Biochemist: The starting design is an 89-residue minibinder against an OmpH family outer membrane protein from a Xanthomonadales bacterium.

Target: MNIFRHILPACIIIIVATHSYAKKEEVDEVQEVQKLLGKAYELNYVDAAPVEISFIEKKIIQAKEFKEKRKKRDFSQIIAEIKADLKIVKKRYEINQLQKQLSHLKQSNIESQRILDDLQGQLQ

Starting binder: SEKIIEELKELIDEAKKIADEEPSEENVKKLIEIGKKAAKLKKKAKNKKIKKAIESLEEFLDILMEKRGMSPKYRKYYREWRRFRRRER

Predicted complex (target, then binder):
């Protein structure tokens, strides 16, 4: 009698641990995209793509609803869309920085040509 | 070189504007045209910084076209884009 009681609690613990592990993996996709959105806020990407950020926030709400309703295809699709939108947000920030670099390059080329023209005039 | 920089800035501005618009057949075709113009500019550019800037625009277009191709409605344009990009390399 006493041995039987001690064995049963151990078997129950093993089953619960396995079940909890599987549930954690399913939740990670929403948490993953929320963490990526948080990083976009921290890195100041939001100002480069405020419209995209707004859509991402709405899609995260929809993703939670699809997961709760067990709509697996819709959930997978909207997670893929959120990830694509986050790539666009990062790339828009990078493109904005690039436009600044191009403006600096253009100004530097103008200045170099002006200096060269002045030097050529002095030689004559 | 100054003219190439200005043309590149115009292409970047057009791509950014289309990225904010609701997808349409017309603006997806414009993304492909922007990419074709960017490829022509890359052949003309001698400056390494300008070439890297054009490649960054092409990467932006790759991401935009991939997102458009997630919809069956525009998938044929994404396939056309991928064929163009493969030939460009």
């Amino acid at each position: 009698m006493n041995i039987f009681r001690h064995i049963l609690p151990a078997c129950i613990i093993i089953i619960v641990a396995t079940h909890s592990y599987a549930k954690k993996e399913e939740v990670d996709e929403v948490q993953e995209v929320q963490k990526l959105l948080g990083k976009a806020y921290e890195l100041n990407y939001v100002d480069a793509a405020p419209v995209e950020i707004s859509f991402i926030e709405k899609k995260i709400i929809q993703a939670k609803e699809f997961k709760e309703k067990r709509k697996k295809r819709d959930f997978s699709q909207i997670i893929a869309e959120i990830k694509a939108d986050l790539k666009i947000v990062k790339k828009r920030y990078e493109i904005n920085q690039l436009q600044k670099q191009l403006s600096h390059l253009k100004q530097s080329n103008i200045e170099s040509q002006r200096i060269l023209d002045d030097l050529q005039g002095q030689l004559q | 070189s100054e003219k190439i920089i200005e043309e590149l800035k115009e292409l970047i501005d057009e791509a950014k504007k289309i990225a904010d618009e609701e997808p349409s057949e017309e603006n997806v075709k414009k993304l492909i045209e922007i990419g074709k113009k960017a490829a022509k500019l890359k052949k003309k550019a001698k400056n390494k910084k300008i070439k890297k800037a054009i490649e960054s625009l092409e990467e932006f277009l790759d991401i935009l076209m991939e997102k458009r191709g997630m919809s069956p409605k525009y998938r044929k344009y994404y396939r056309e884009w991928r064929r163009f990009r493969r030939r460009e390399r």

How does it sit?

Structural biologist: Its first and third helices lie along a helical stretch of the target. Binder Ile5 and Leu8 meet target Leu102, while binder Phe60 rests on target Lys91, Arg92 and Ile95. Binder Glu6, Asp20, Glu59 and Lys67 form salt bridges with target Lys106, Arg92, Lys91 and Asp85, respectively. All structures and outcomes here are computed predictions, with no binding measured.

Biochemist: Can the first round's binder mutations, Asp20Glu, Ser56Leu and Lys67His, be regarded as beneficial?

Structural biologist: No, they are predicted to be detrimental. Originally, binder Ser56 hydrogen-bonds to target Lys91, and Asp20 and Lys67 make their salt bridges. Mostly neutral histidine may be a poor partner for target Asp85, but the variant cannot be placed reliably, so its contacts are unknown. The starting design remains the current lead.

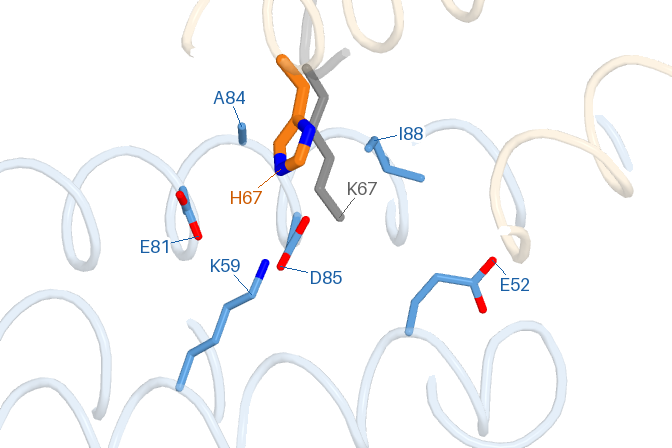
Lys67His near target Glu52, Lys59 and Asp85, with the old side chain gray, the new one orange and target residues blue. Here and below, any dashes link polar atoms that lie close in one sampled model; the text counts only contacts that most of the models share.

Biochemist: Do Lys49Leu and Ser56Ala leave binding better or worse?

Structural biologist: Far better, by prediction, and this becomes the current lead. On the binder's third helix, Lys49 only grazes target Leu105, whereas Leu49 nestles against target Gln101, Leu102 and Leu105. Binder Ala56 gives up the hydrogen bond to target Lys91 and lies lightly against it, Ile95 and Leu98. Nonpolar side chains plausibly suit this leucine-rich surface, though the two mutations share the credit.

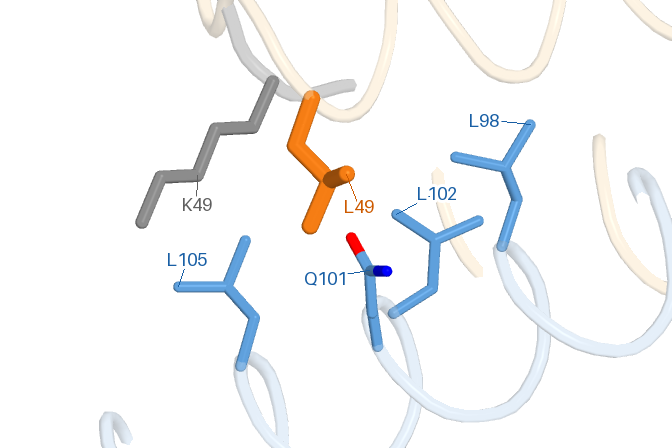
Lys49Leu beside target Leu98, Gln101, Leu102 and Leu105.

Biochemist: Which way do Ile12Leu, Lys16Gln and Asp20Asn shift affinity?

Structural biologist: Neither way; predicted affinity is about unchanged, so they are not kept. Binder Leu12 covers target Ile95 and Gln99 as isoleucine does. Binder Gln16 loses the hydrogen bond to target Asn96, keeps the one to Gln99 and adds a backbone hydrogen bond with Arg92. Binder Asn20 replaces the salt bridge to that arginine with a hydrogen bond.

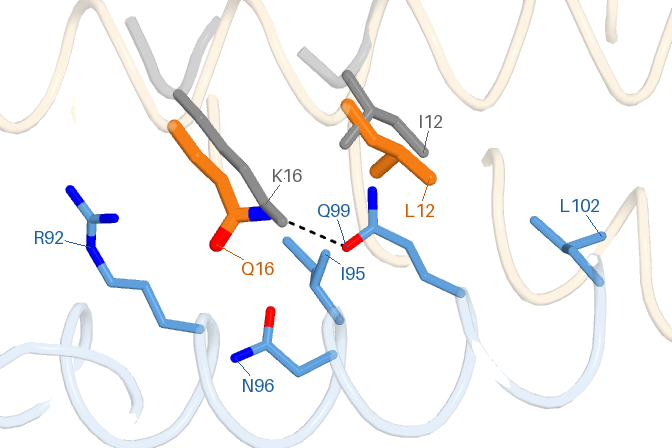
Lys16Gln and Ile12Leu facing target Arg92, Ile95, Asn96 and Gln99.

Biochemist: Do Asp13Asn and Leu49Met make the association less stable?

Structural biologist: Yes, the modelled association is less stable. Binder Asn13 turns a faint contact with target Gln99 into a hydrogen bond, but binder Met49 loses target Leu102 while keeping Gln101 and Leu105. Flexible methionine may fill this patch less well than branched leucine.

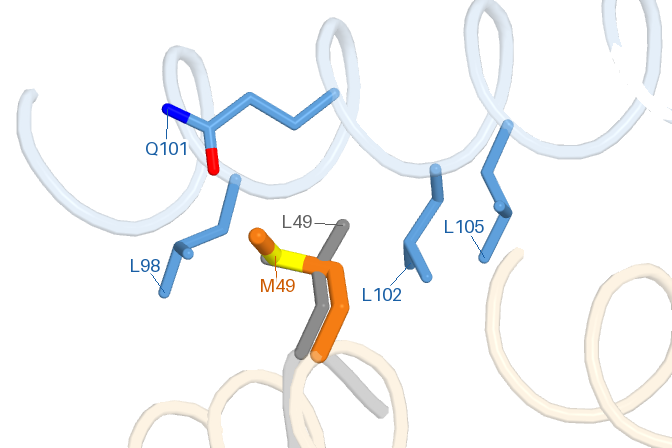
Leu49Met beside target Gln101, Leu102 and Leu105.

Biochemist: Rank Ile12Gln, Asn47Trp and Leu49Trp together against the current lead.

Structural biologist: The lead is predicted to bind far more strongly. Binder Trp49 only brushes target Gln101, suggesting that its ring is too bulky for leucine's place. In the binder's loop, Trp47 loses asparagine's slight contact with target Leu105. Binder Gln12 keeps its packing and adds a hydrogen bond to target Gln99, without rescuing the set.

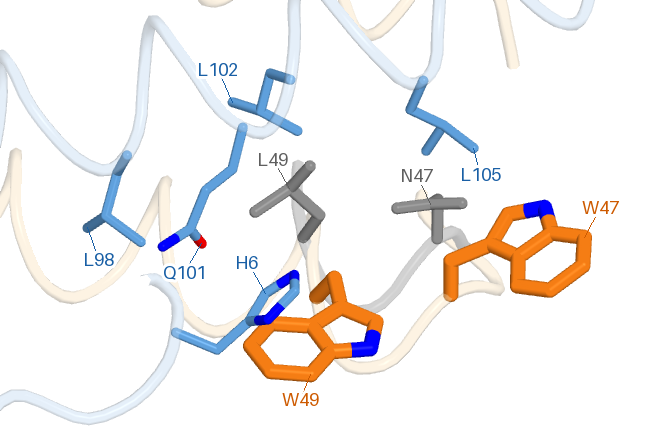
Leu49Trp and Asn47Trp with target Leu98, Gln101, Leu102 and Leu105.

Biochemist: Are Asp20Trp and Ile50Trp beneficial for engaging the target?

Structural biologist: No, they are computed to be strongly detrimental. Binder Trp20 trades the salt bridge with target Arg92 for contacts with target Glu52, Asp85, Ile88 and Val89. Binder Trp50 leans more fully on target Leu102, which binder Ile5 loses, and binder Phe60 loses target Arg92. The large rings may gain their contacts by disturbing the existing fit.

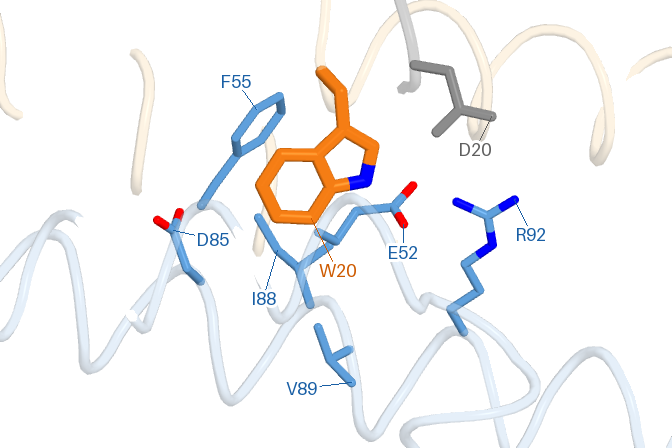
Asp20Trp among target Glu52, Asp85, Ile88, Val89 and Arg92.

Biochemist: Tell me whether Lys16Ala with Asn47His binds better or worse.

Structural biologist: Far worse, in the prediction. Binder Lys16 reaches from the first helix to hydrogen-bond with target Asn96 and Gln99; alanine offers only a backbone hydrogen bond with target Arg92. Binder His47 gains packing against target Leu105. Losing the long polar side chain is a plausible cause, though this round does not isolate it.

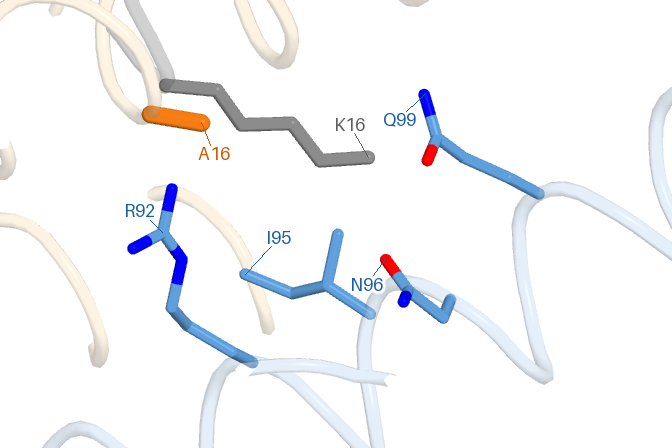
Lys16Ala opposite target Arg92, Ile95, Asn96 and Gln99.

Biochemist: Predict how Lys52Arg, Ala53Gly and Leu57Phe shift affinity.

Structural biologist: Downward; affinity is expected to drop. Binder residue 52 leaves target Leu98 for Gln124, and binder Gly53 lacks the methyl group that meets target Leu102. Although binder Phe57 makes fuller contact with target Ile95, binder Leu49 loses all its packing, suggesting that the third helix sits differently.

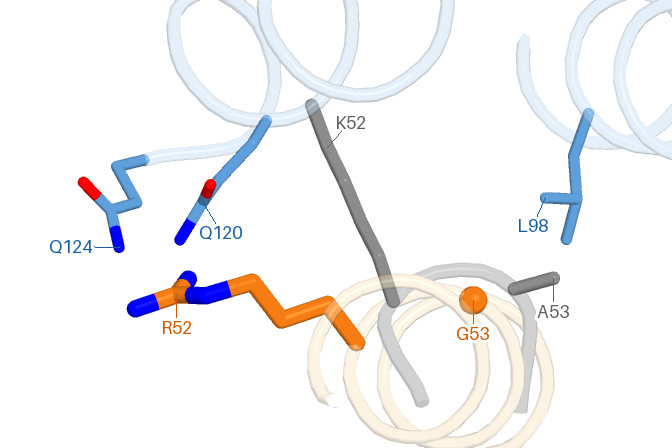
Lys52Arg and Ala53Gly with target Leu98, Gln120 and Gln124, the old binder superimposed on the new pose.

Biochemist: Do Ala19Ser and Ala56Tyr destabilize the association?

Structural biologist: Yes, it is predicted to be less stable. Binder residue 19 stays in only marginal contact. Binder Tyr56 exchanges alanine's light contacts for packing against target Glu94 and Leu98. A large ring may hinder the helices' close approach, but the contacts alone do not explain the decline.

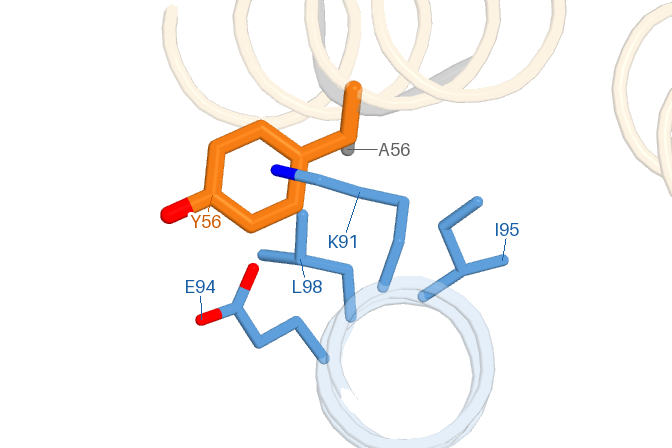
Ala56Tyr beside target Lys91, Glu94, Ile95 and Leu98.

Biochemist: Which binds more strongly, Ala56Asp with Phe60Glu or the current lead?

Structural biologist: The lead, by a wide predicted margin. Its Ala56 and Phe60 both face target Lys91 and Ile95, while the variant has no trustworthy placement. Burying two neighbouring carboxylates on a partly nonpolar surface could be costly, but neither mutation can be blamed individually.

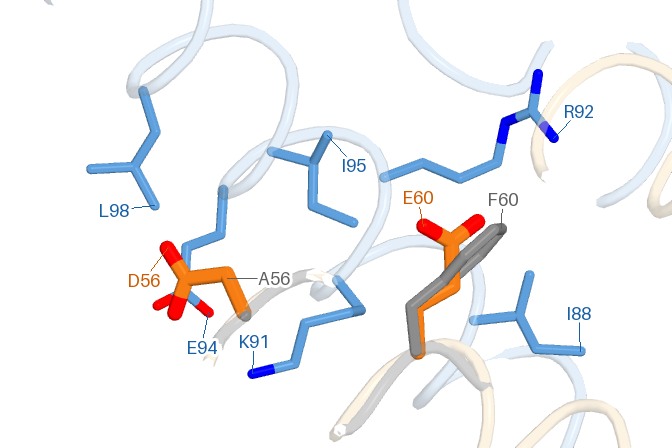
Phe60Glu and Ala56Asp near target Lys91, Arg92, Glu94 and Ile95, the variant superimposed on the earlier design's pose.

Biochemist: Can Asp20Glu and Leu49Asn be considered beneficial?

Structural biologist: No, the prediction is strongly detrimental. Binder Glu20 keeps the salt bridge to target Arg92 and adds contact with target Val51, though it remains near the target's negatively charged Glu52. Binder Asn49 has no lasting contact at all. A short polar amide probably cannot replace leucine against target Leu102 and Leu105.

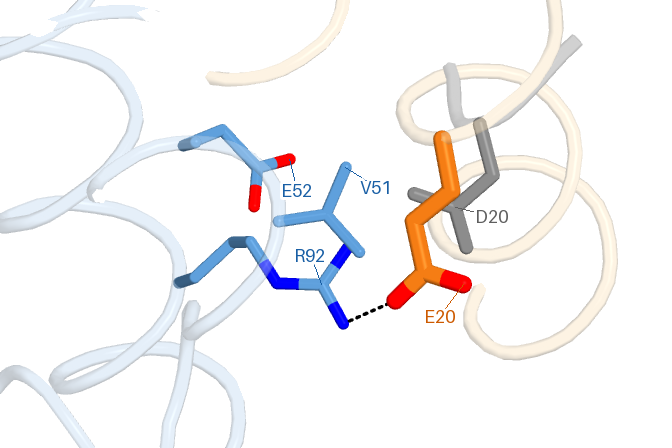
Asp20Glu beside target Val51, Glu52 and Arg92.

Biochemist: Is binding better or worse with Ile5Tyr and Leu8Phe?

Structural biologist: Neither; modelled binding is about equal, and the lead stays. Binder Tyr5 keeps target Leu102 and adds Lys106, while binder Phe8 firms up a glancing contact with that leucine. However, binder Leu49 loses target Leu105 and binder Ala53 loses target Leu102, so gains and losses may cancel.

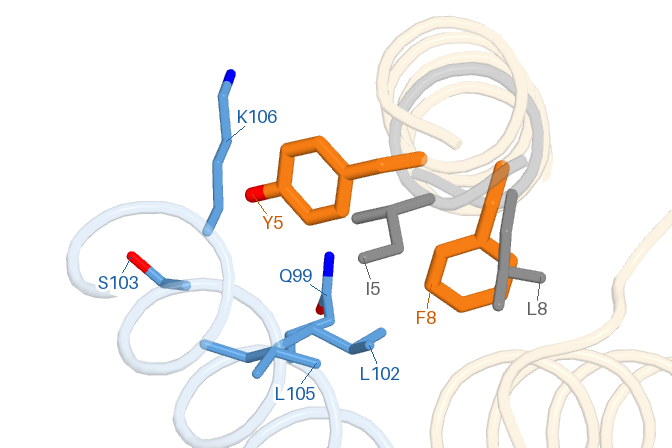
Ile5Tyr and Leu8Phe near target Leu102, Leu105 and Lys106.

Biochemist: In which direction do Glu2Val and Lys9Phe move affinity?

Structural biologist: Upward; predicted affinity rises, and both join the current lead. Binder Val2 lies against target Lys106, as the glutamate does. Binder Lys9 scarcely reaches target Gln99, whereas Phe9 covers it and target Leu102. Binder Ile5 also regains target Leu105 and Lys106, although binder Leu49 loses the former. Broader nonpolar packing along the first helix may explain the pair's gain.

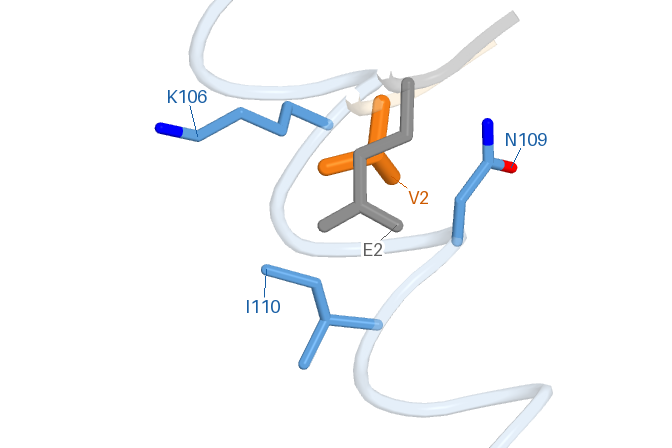
Glu2Val near target Lys106, Asn109 and Ile110.

Biochemist: Do Ala53Lys and Phe60Tyr make the complex less stable?

Structural biologist: Yes, its computed stability falls. Binder Lys53 keeps alanine's contact with target Leu98 and extends to Gln101 and Leu102, the very partners binder Leu49 now loses. The two may compete for space. Binder Tyr60 retains target Lys91 and Ile95 but loses Arg92.

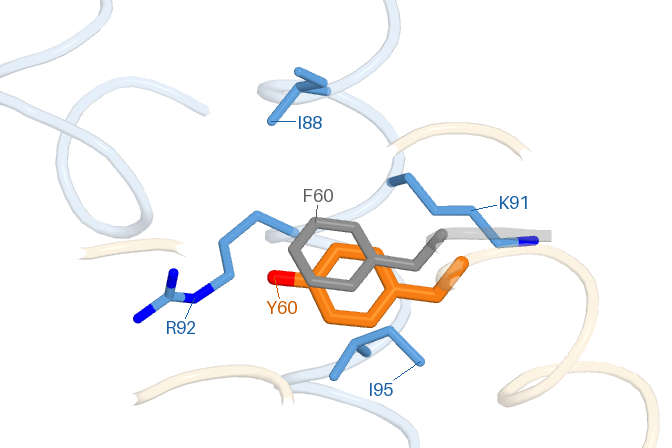
Phe60Tyr facing target Ile88, Lys91, Arg92 and Ile95.

Biochemist: How does the set Asn47Asp, Leu49Ala and Leu64Arg rank against the current lead?

Structural biologist: The lead is expected to bind more strongly. Binder residue 47 still skims target Leu105, and binder residue 64 still meets target Ile88. The clearest change is binder Ala49, apparently too short to reproduce leucine's packing against target Gln101 and Leu102.

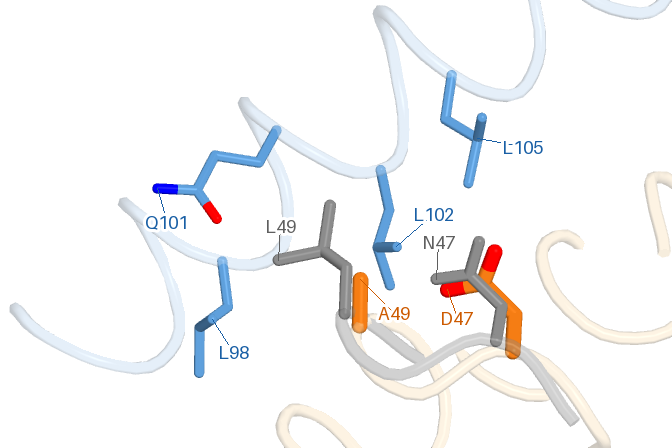
Leu49Ala and Asn47Asp near target Gln101, Leu102 and Leu105.

Biochemist: Do Ala19Ile and Ile63Ala benefit engagement?

Structural biologist: No, they are predicted to be inconsequential and are not kept. Binder residue 19 remains peripheral, and binder Ala63 keeps target Lys87 and Ile88 while losing Lys91. New contacts elsewhere, including a salt bridge from binder Glu66 to target Lys87, may compensate.

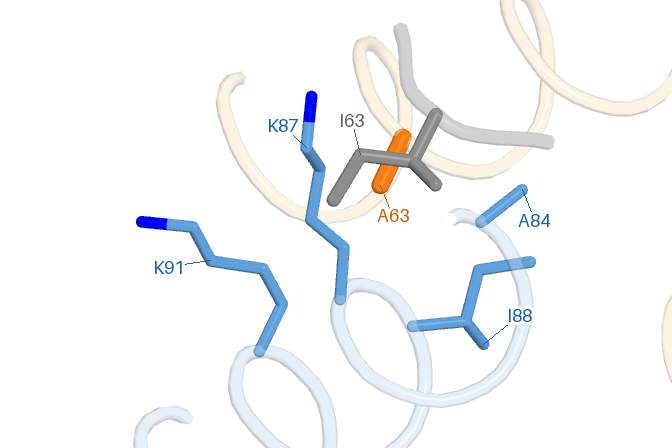
Ile63Ala beside target Ala84, Lys87, Ile88 and Lys91.

Biochemist: Do Asp20Thr, Val28Ser and Phe60Glu leave binding better or worse?

Structural biologist: Better, according to the prediction, and all three are carried forward. Binder Glu60 preserves phenylalanine's packing against target Lys91 and Ile95 and forms a salt bridge with target Arg92. Binder Thr20 gives up its own bridge to that arginine, rests against target Val51 and removes a negative charge near target Glu52. Residue 28, on the binder's second helix, has no persistent target contact either way. Relocating the salt bridge may relieve repulsion. Phe60Glu fares very differently alongside Ala56Asp, so its context appears to matter.

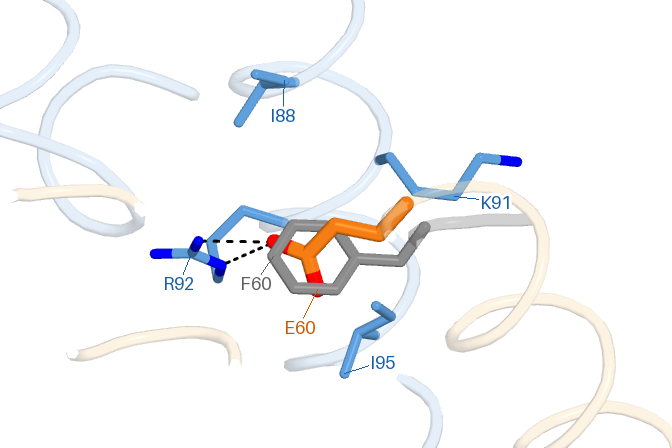
Phe60Glu facing target Ile88, Lys91, Arg92 and Ile95.

Biochemist: Which design is best overall?

Structural biologist: That one, carrying Glu2Val, Lys9Phe, Asp20Thr, Val28Ser, Lys49Leu, Ser56Ala and Phe60Glu. It is predicted to bind far better than the start, with a confidently modelled interface.

Final binder: SVKIIEELFELIDEAKKIATEEPSEENSKKLIEIGKKAAKLKKKAKNKLIKKAIEALEEELDILMEKRGMSPKYRKYYREWRRFRRRER

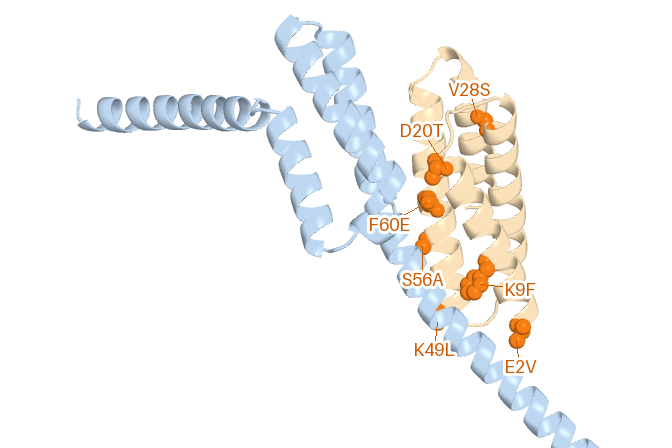
The whole final complex, with the target pale blue, the binder pale orange and side chains that differ from the start as orange spheres.

Biochemist: So what does this target want from a binder?

Structural biologist: The predictions favor nonpolar coverage of target Ile95, Leu98, Leu102 and Leu105, supplied by binder Ile5, Phe9, Ile12 and Leu49, with small alanines at 53 and 56. They also favor a long polar side chain at binder position 16, and Glu60 as the partner for target Arg92 when binder position 20 is neutral. Binder Glu6, Glu59 and Lys67 retain salt bridges with target Lys106, Lys91 and Asp85, while binder Ile63 and Leu64 cover target Ile88.

Because the mutations come in groups, each preference is an inference. Still, the predictions argue against replacing binder Leu49, trimming Lys16 to alanine, putting tryptophans at 20 and 50, or adding bulk or charge at 53 and 56. They favor side chains that fit their own patch while letting their neighbours stay in contact.